# Designing a nanobody against a Pseudomonas response regulator

The target is a winged helix family two component response transcriptional regulator from Pseudomonas.

Target sequence: MLTVDVSRRVVSFNQLHFPVKATPSRILTLLLRNQGHVVSRPTIYREIWGYQFDPGTKIIDVQICYLRKLLKTLDAPVEIKTFRGKGLCLQVTVRRAA

Starting nanobody, numbered sequentially like the target: QVQLQESGGGLVQAGGSLRLSCAASGNISNIFYYGWYRQAPGKERELVAGIYRSGGTNYADSVKGRFTISRDNAKNTVYLQMNSLKPEDTAVYYCAVYVTHRGETITLQRYWGQGTQVTVSS

Modelled complex:
Amino acid sequence: MLTVDVSRRVVSFNQLHFPVKATPSRILTLLLRNQGHVVSRPTIYREIWGYQFDPGTKIIDVQICYLRKLLKTLDAPVEIKTFRGKGLCLQVTVRRAA
Amino acid sequence: QVQLQESGGGLVQAGGSLRLSCAASGNISNIFYYGWYRQAPGKERELVAGIYRSGGTNYADSVKGRFTISRDNAKNTVYLQMNSLKPEDTAVYYCAVYVTHRGETITLQRYWGQGTQVTVSS
Repeated sequence: MLTVDVSRRVVSFNQLHFPVKATPSRILTLLLRNQGHVVSRPTIYREIWGYQFDPGTKIIDVQICYLRKLLKTLDAPVEIKTFRGKGLCLQVTVRRAA
Repeated sequence: QVQLQESGGGLVQAGGSLRLSCAASGNISNIFYYGWYRQAPGKERELVAGIYRSGGTNYADSVKGRFTISRDNAKNTVYLQMNSLKPEDTAVYYCAVYVTHRGETITLQRYWGQGTQVTVSS
């Protein structure tokens, strides 16, 4: 069971609990609510930061890099995939369990 | 909250075919992914094939081209068509579903069926 608690800033999988910053936790929540669907970068900018335009920064990519490491550390059965030109998607991992 | 019933397993000769079924019942409205996993004796359980509610599919490399996953939305049932079976496909096959629960926290939950044995003789 994977749990994201934004108010407490904790992401959990099974017995593992990791503190997370507010922004990454909000992005992970958005991706979980849209699991299996691609979420565009404009949507992420709007939902997370209220931007109506692309600010020309890499702030999403920094957060995604952090989240990928977090999910791998938790051994969570999901991963964040980049769909070039379309956005980001939370998908079920296709790999052997450790 | 979600109950899964697998069927269609059995004994088959190498090169043969089987079709597995998994019927989902209970609180099925929030299922976003159906998966078939398998576990051979002494091995870890591995994802074989899966299908998203949106229709996207994924397969383990070891079964690609031989296995096909499909879904009947009206019956809330997922199927695994297994062709060109090999002795290394021998395992207990498990249906799984992934559900998102919304609330003060967001939770991703995975539910398992009881499993169905597939045995491929040489």

All structures here, and all judgments of whether a mutation strengthens, weakens or preserves binding, are computed rather than measured.

## CDR3 and the target's N-terminal strand

How does the nanobody fare with R102→S + E104→R + L108→I? It is predicted to bind about as well as the starting design, which remains the baseline. In CDR3, position 102 only grazes the target's R33 before and after, and 104 has no lasting contact either way. I108 keeps leucine's backbone hydrogen bond to the target's L2 and its packing against L32.

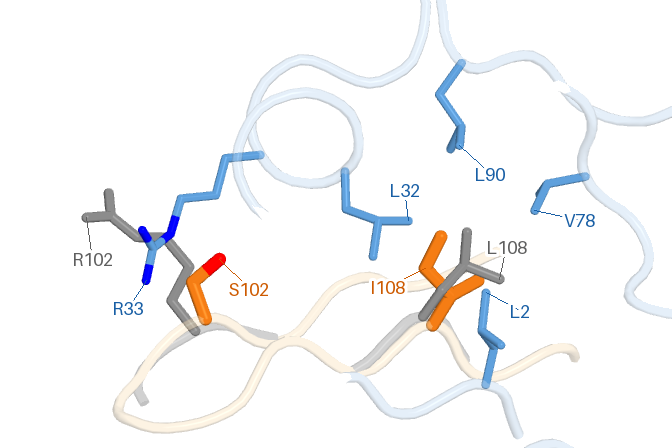
L108→I and R102→S near target L2, L32 and R33, with old side chains in gray, new ones in orange and target residues in blue. These views use one predicted model apiece and draw its polar contacts as dashes; only those that persist from model to model count as bonds in the text.

Would S54→N + Y98→K + R110→V hurt the grip? Yes, predicted binding falls sharply, and no reliable complex emerges. Y98 in CDR3 had rested against the target's P77 and V92, and R110 against P77, while S54 in CDR2 only brushed G36 and H37. Putting a charged lysine on that nonpolar patch is a plausible cause, but no mutation here is tested alone.

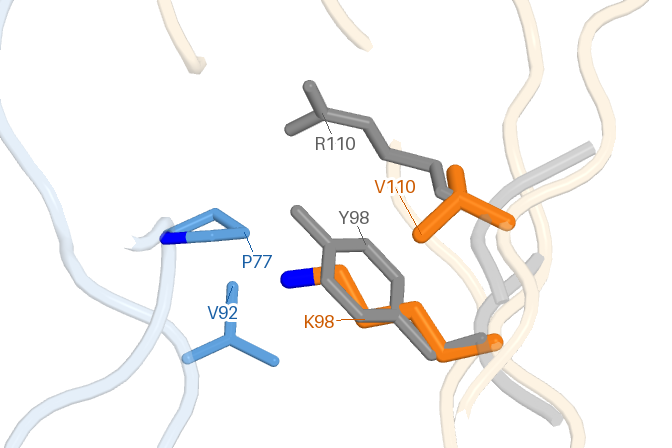
Y98→K and R110→V, overlaid on the earlier design's pose, with target P77 and V92.

Does Y52→V + Y59→M + L108→F leave affinity intact? No, modelled affinity drops steeply and the binding mode becomes uncertain. Y59 hardly met the target, but Y52 in CDR2 lay against its G36 and Q91 and hydrogen-bonded to the V92 backbone. Valine lacks that reach, and phenylalanine may crowd the space beside the target's L32. Either could matter.

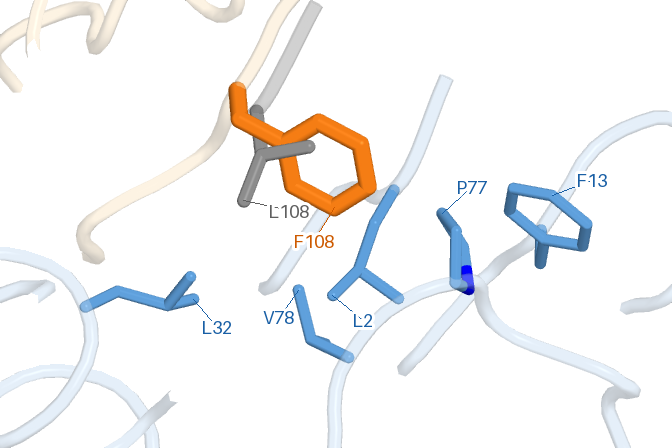
L108→F, overlaid on the earlier design's pose, among target L2, L32, P77 and V78.

How does L108→I compare on its own? It is predicted to bind worse. Isoleucine keeps the backbone bond and the contact with the target's L32, and even adds packing on L2, but the binder's R110 leaves P77. Branching next to the backbone may shift the loop. The other mutations in the first round may have masked this cost.

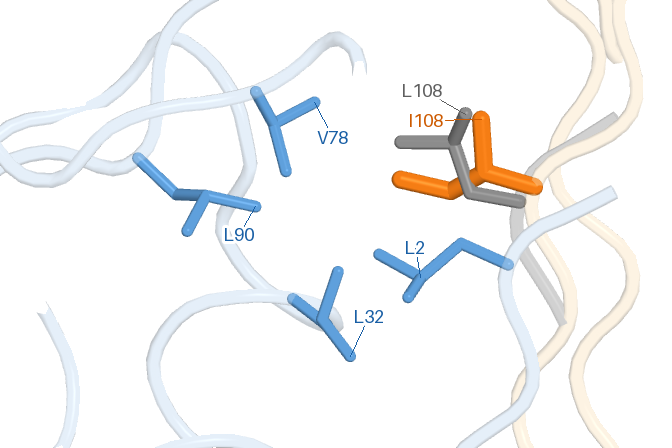
L108→I with target L2, L32, V78 and L90.

## Position 100 and the surface around L32 and Q35

Would T100→L weaken the hold? No, it is expected to improve it, and this variant becomes the baseline. In CDR3, threonine's hydrogen bond to the target's Q35 gives way to leucine packing against L32, on a helix. The binder's N30 and R53 now hydrogen-bond to Q35, and framework R45 meets the target's A97. The design seems to gain a hydrophobic contact while still supplying Q35 with polar partners.

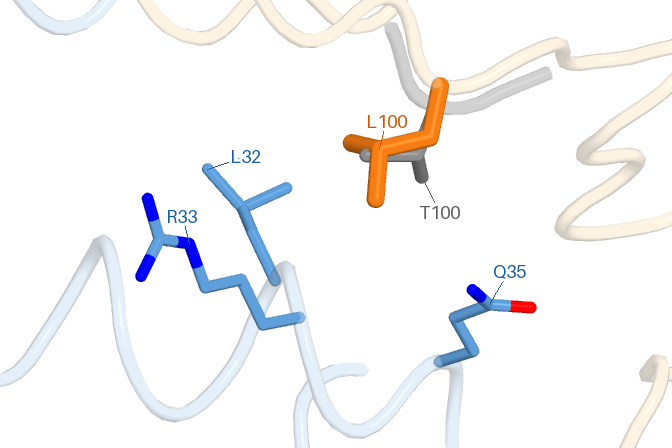
T100→L beside target L32, R33 and Q35.

Does affinity survive Y52→G + S54→Y + L100→M? No, the prediction is far worse, with no dependable pose. In the baseline, Y52 engages the target's Q91 and V92, S54 sits against H37, and L100 covers L32. Glycine removes a whole side chain, tyrosine adds bulk and methionine adds flexibility, so the blame cannot be assigned.

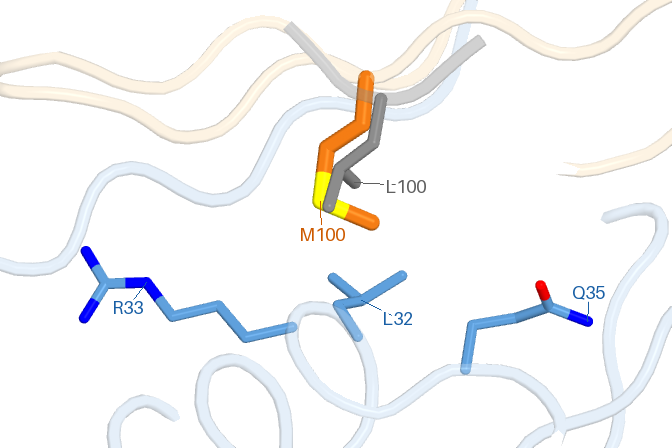
L100→M beside target L32, R33 and Q35.

How does L108→I fare on the new baseline? Predicted binding is much worse. Isoleucine again keeps the local contacts and adds packing on the target's L2. Farther away, the binder's N30 and R53 lose their bonds to Q35, and S54 leaves H37. A small shape change in CDR3 may alter how the whole nanobody sits.

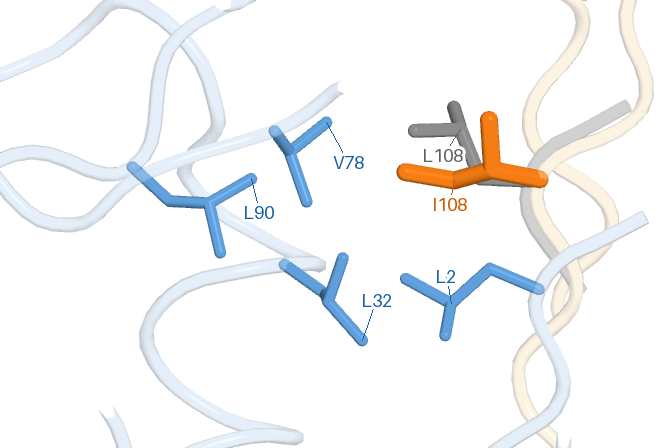
L108→I surrounded by target L2, L32, V78 and L90.

## CDR1 and the target's V92

Would Y33→V loosen the grip? Yes, computed binding is far weaker, and the complex cannot be placed with confidence. The tyrosine in CDR1 lay against V92, on one of the target's strands. Valine is hydrophobic but probably too short to replace the ring.

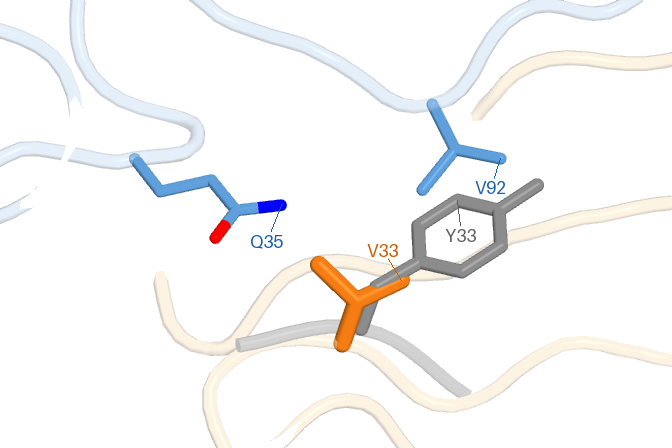
Y33→V near target Q35 and V92.

Does Y33→F preserve affinity? Yes, predicted affinity is about the same, so the baseline keeps its tyrosine. Phenylalanine still covers the target's V92, and the binder's R53 gains packing against Q35. The ring appears to matter here, while the hydroxyl looks dispensable.

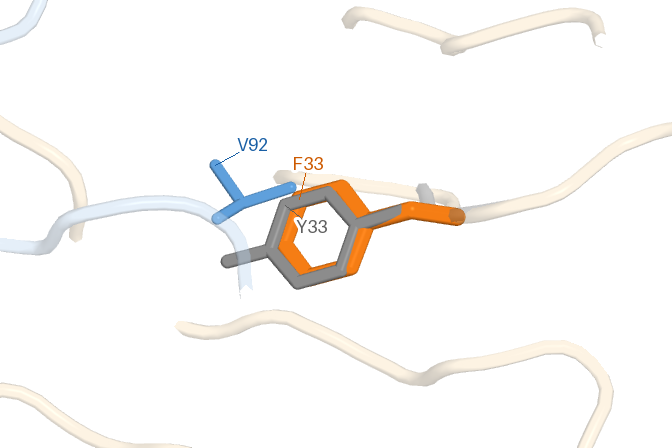
Y33→F against target V92.

## CDR2 and the neighbouring loops

How does Y52→L + S54→R + L108→G measure up? It is predicted to do far worse, with no convincing pose. Leucine cannot make Y52's bond to the target's V92 backbone, arginine is much larger than the serine beside H37, and glycine leaves nothing to pack on L32. Any of these could contribute.

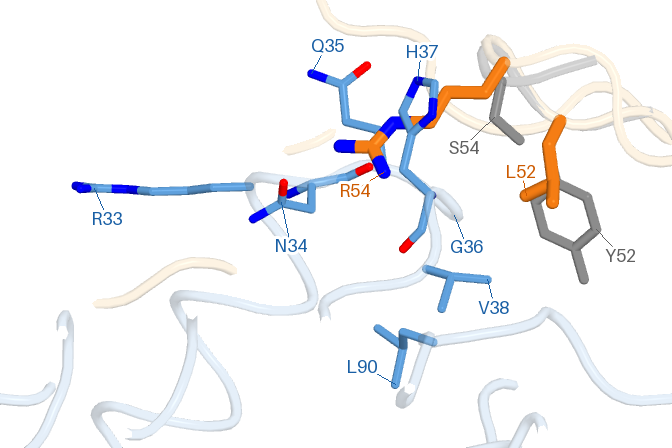
Y52→L and S54→R, overlaid on the earlier design's pose, near target Q35, G36, H37 and L90.

Would N30→L + Y52→T + T105→I harm binding? Yes, the predicted loss is large and the pose is unresolved. Leucine cannot replace N30's hydrogen bond from CDR1 to the target's Q35, and threonine is much shorter than Y52. In CDR3, T105 had packed on the target's T3 and D5, and isoleucine's own effect there is hidden by the other changes.

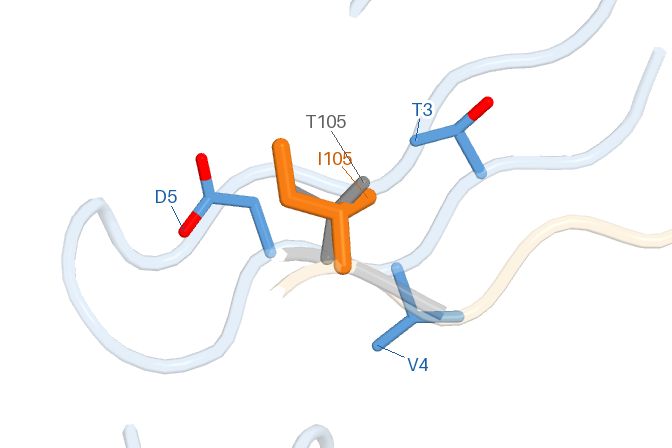
T105→I beside target T3, V4 and D5.

Is affinity intact with Y52→R alone? No, it is expected to drop sharply, and no trustworthy complex forms. Arginine is long and can donate hydrogen bonds, but that apparently cannot substitute for a rigid ring lying on the target's Q91 and bonding to the V92 backbone.

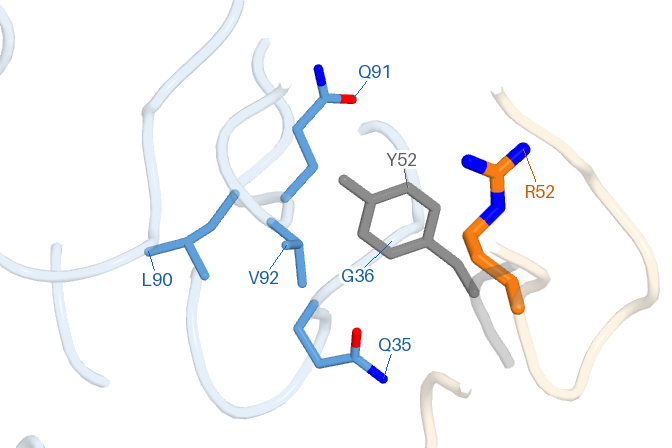
Y52→R near target Q35, G36, Q91 and V92.

## Along CDR3 and across the wider interface

How does L100→M fare by itself? Modelled binding is much worse. Methionine still touches the target's L32 and also reaches Q35, but the binder's N30 and R53 lose their bonds to Q35, and S54 loses H37. The longer side chain may intrude on the polar arrangement that leucine allows.

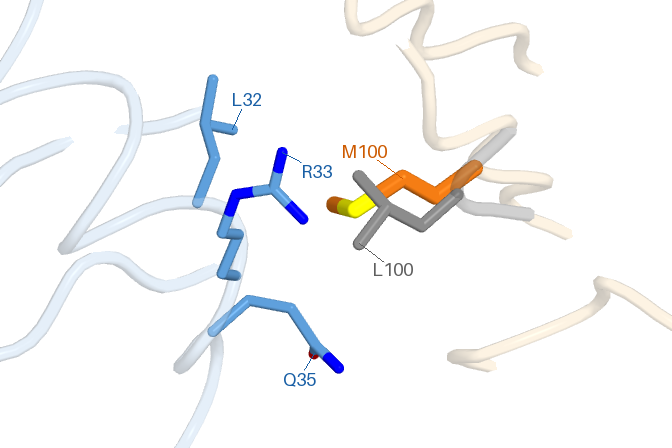
L100→M with target L32, R33 and Q35.

Would S54→L + T105→F + R110→M weaken the interaction? Yes, by a wide margin in the prediction. L54 still meets the target's H37, F105 still meets T3 and D5, M110 settles onto P77, and the binder's L108 adds packing on L2. However, N30 and R53 let go of the target's Q35, and R45 of A97. The added hydrophobic contact apparently fails to repay those losses, though the responsible mutation is unclear.

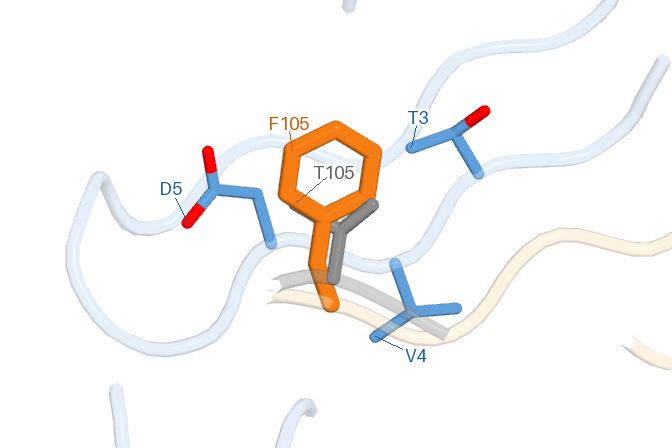
T105→F beside target T3, V4 and D5.

Does L108→F alone maintain affinity? No, predicted affinity plunges and the pose becomes unreliable. Leucine fitted against the target's L32 while its backbone paired with L2. A broad ring is probably too bulky to allow both.

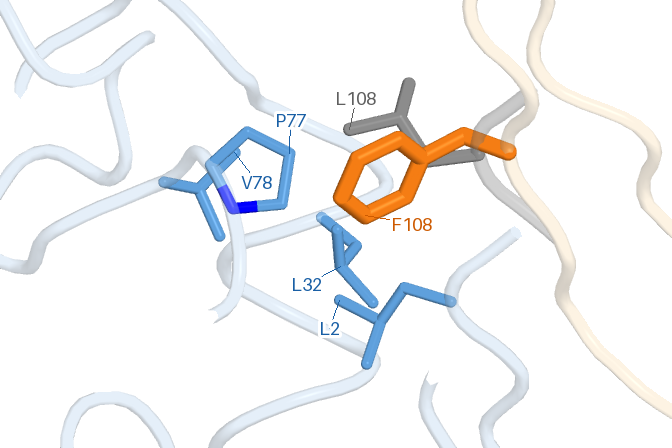
L108→F among target L2, L32, P77 and V78.

How does Y33→D compare with the baseline? It is predicted to be far worse, with no settled binding mode. Aspartate puts a short, charged group where a ring covered the target's nonpolar V92. Together with valine and phenylalanine, this points to a need for an aromatic.

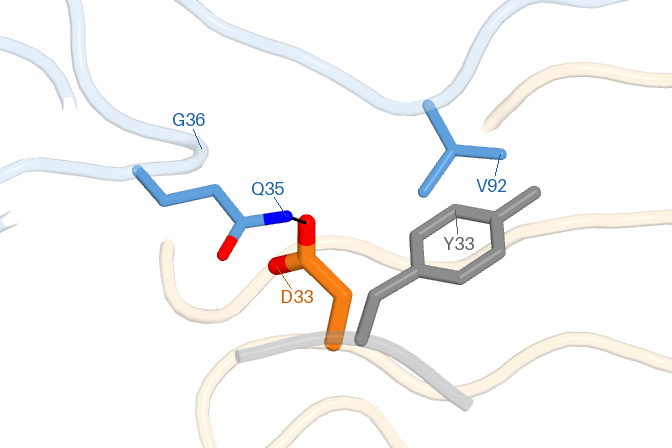
Y33→D near target Q35, G36 and V92.

Would L108→D hurt the grip? Yes, computed binding weakens greatly, and no firm pose is found. Aspartate branches much like leucine, but burying its charge against the target's L32 is likely costly. Position 108 seems to need both leucine's shape and its hydrophobicity.

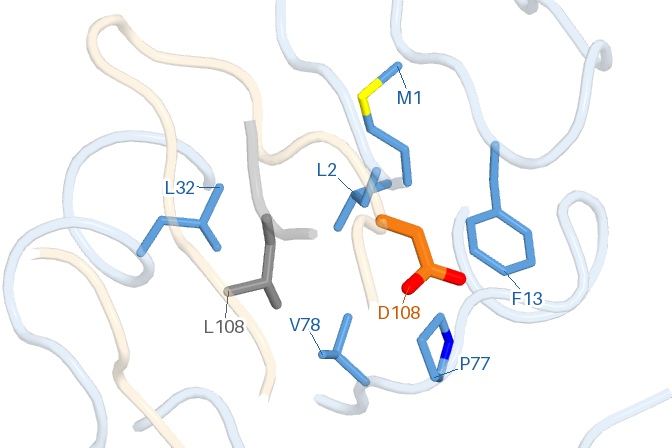
L108→D, overlaid on the earlier design's pose, among target L2, L32, P77 and V78.

Does Y52→N keep affinity where it was? No, it is predicted to fall steeply, again without a credible complex. Asparagine can hydrogen-bond, but probably cannot cover the target's Q91 and reach the V92 backbone as tyrosine does.

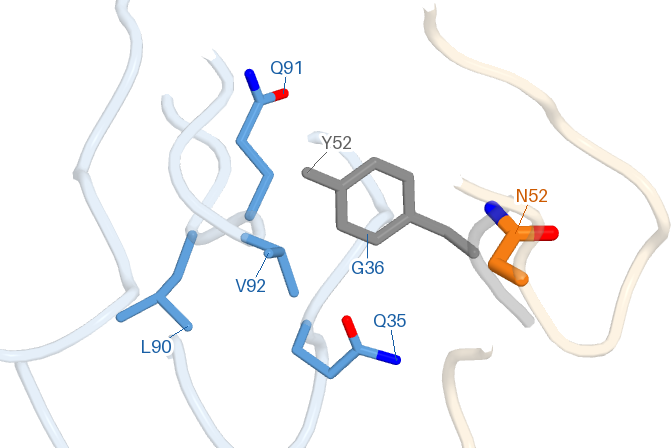
Y52→N near target Q35, G36, Q91 and V92.

How does G56→L + T105→I + R110→D fare? It is predicted to bind better and becomes the baseline. In CDR2, L56 just brushes the target's G36, where glycine had no steady contact. I105 keeps the contact with the target's D5 but drops T3. R110 only grazed the target's P77 and A97, whereas D110 forms a salt bridge with R96.

The framework joins in: Y37 hydrogen-bonds to the target's T93 backbone and packs on R96, while R45 pairs backbones with R96. The binder gives up N30's bond to Q35, R45's contact with A97 and Y52's with Q91. Reversing the charge near the target's arginine-rich tail is an appealing explanation, but no variant isolates it.

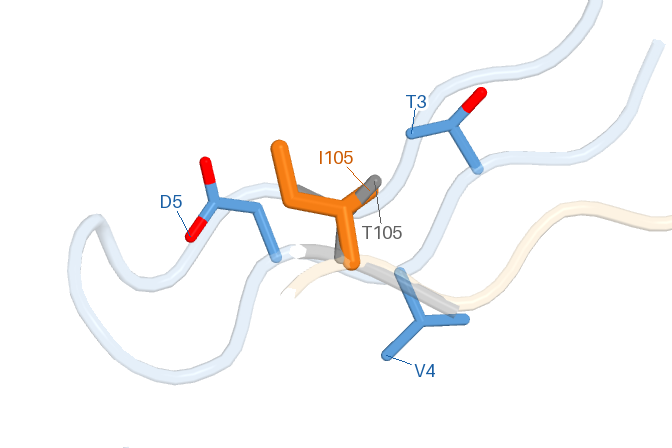
T105→I with target T3, V4 and D5.

## The whole interface

The best design carries G56→L + T100→L + T105→I + R110→D. It has a confidently modelled interface and is predicted to bind far better than the start.

Final sequence: QVQLQESGGGLVQAGGSLRLSCAASGNISNIFYYGWYRQAPGKERELVAGIYRSGLTNYADSVKGRFTISRDNAKNTVYLQMNSLKPEDTAVYYCAVYVLHRGEIITLQDYWGQGTQVTVSS

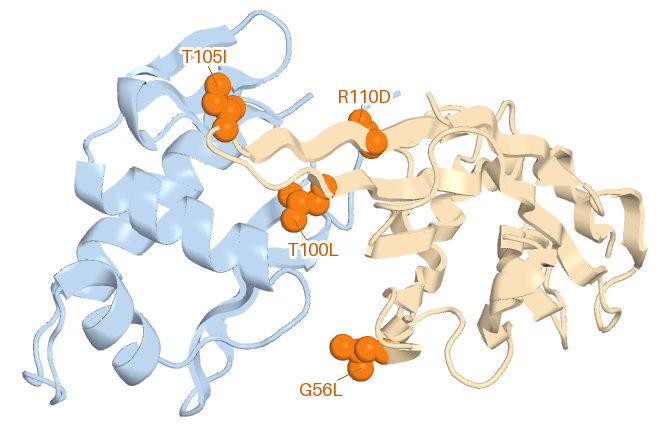
The final complex, with the target in pale blue, the binder in pale orange and side chains that differ from the start as orange spheres.

The predictions favor a CDR3 that runs along the target's first strand, with the backbones of binder I106 and L108 bonded to target V4 and L2. Hydrophobic side chains anchor this loop: in the final model, L100 meets the target's L32, I106 meets T29, L32 and R33, and L108 meets V78. Leucine is preferred at both 100 and 108.

They also favor aromatics around the target's Q35, G36, P77 and V92: tyrosine or phenylalanine at binder position 33 and tyrosine at 52, supported by F32 and Y98. At the target's tail, the final model pairs acidic binder residues with arginines, E46 with R95 and D110 with R96, alongside framework backbone bonds, although their separate contributions are untested.

The changes to avoid, by these predictions, are replacing the binder's Y52, removing the ring at 33, putting methionine at 100, and making 108 bulkier, charged or branched next to the backbone.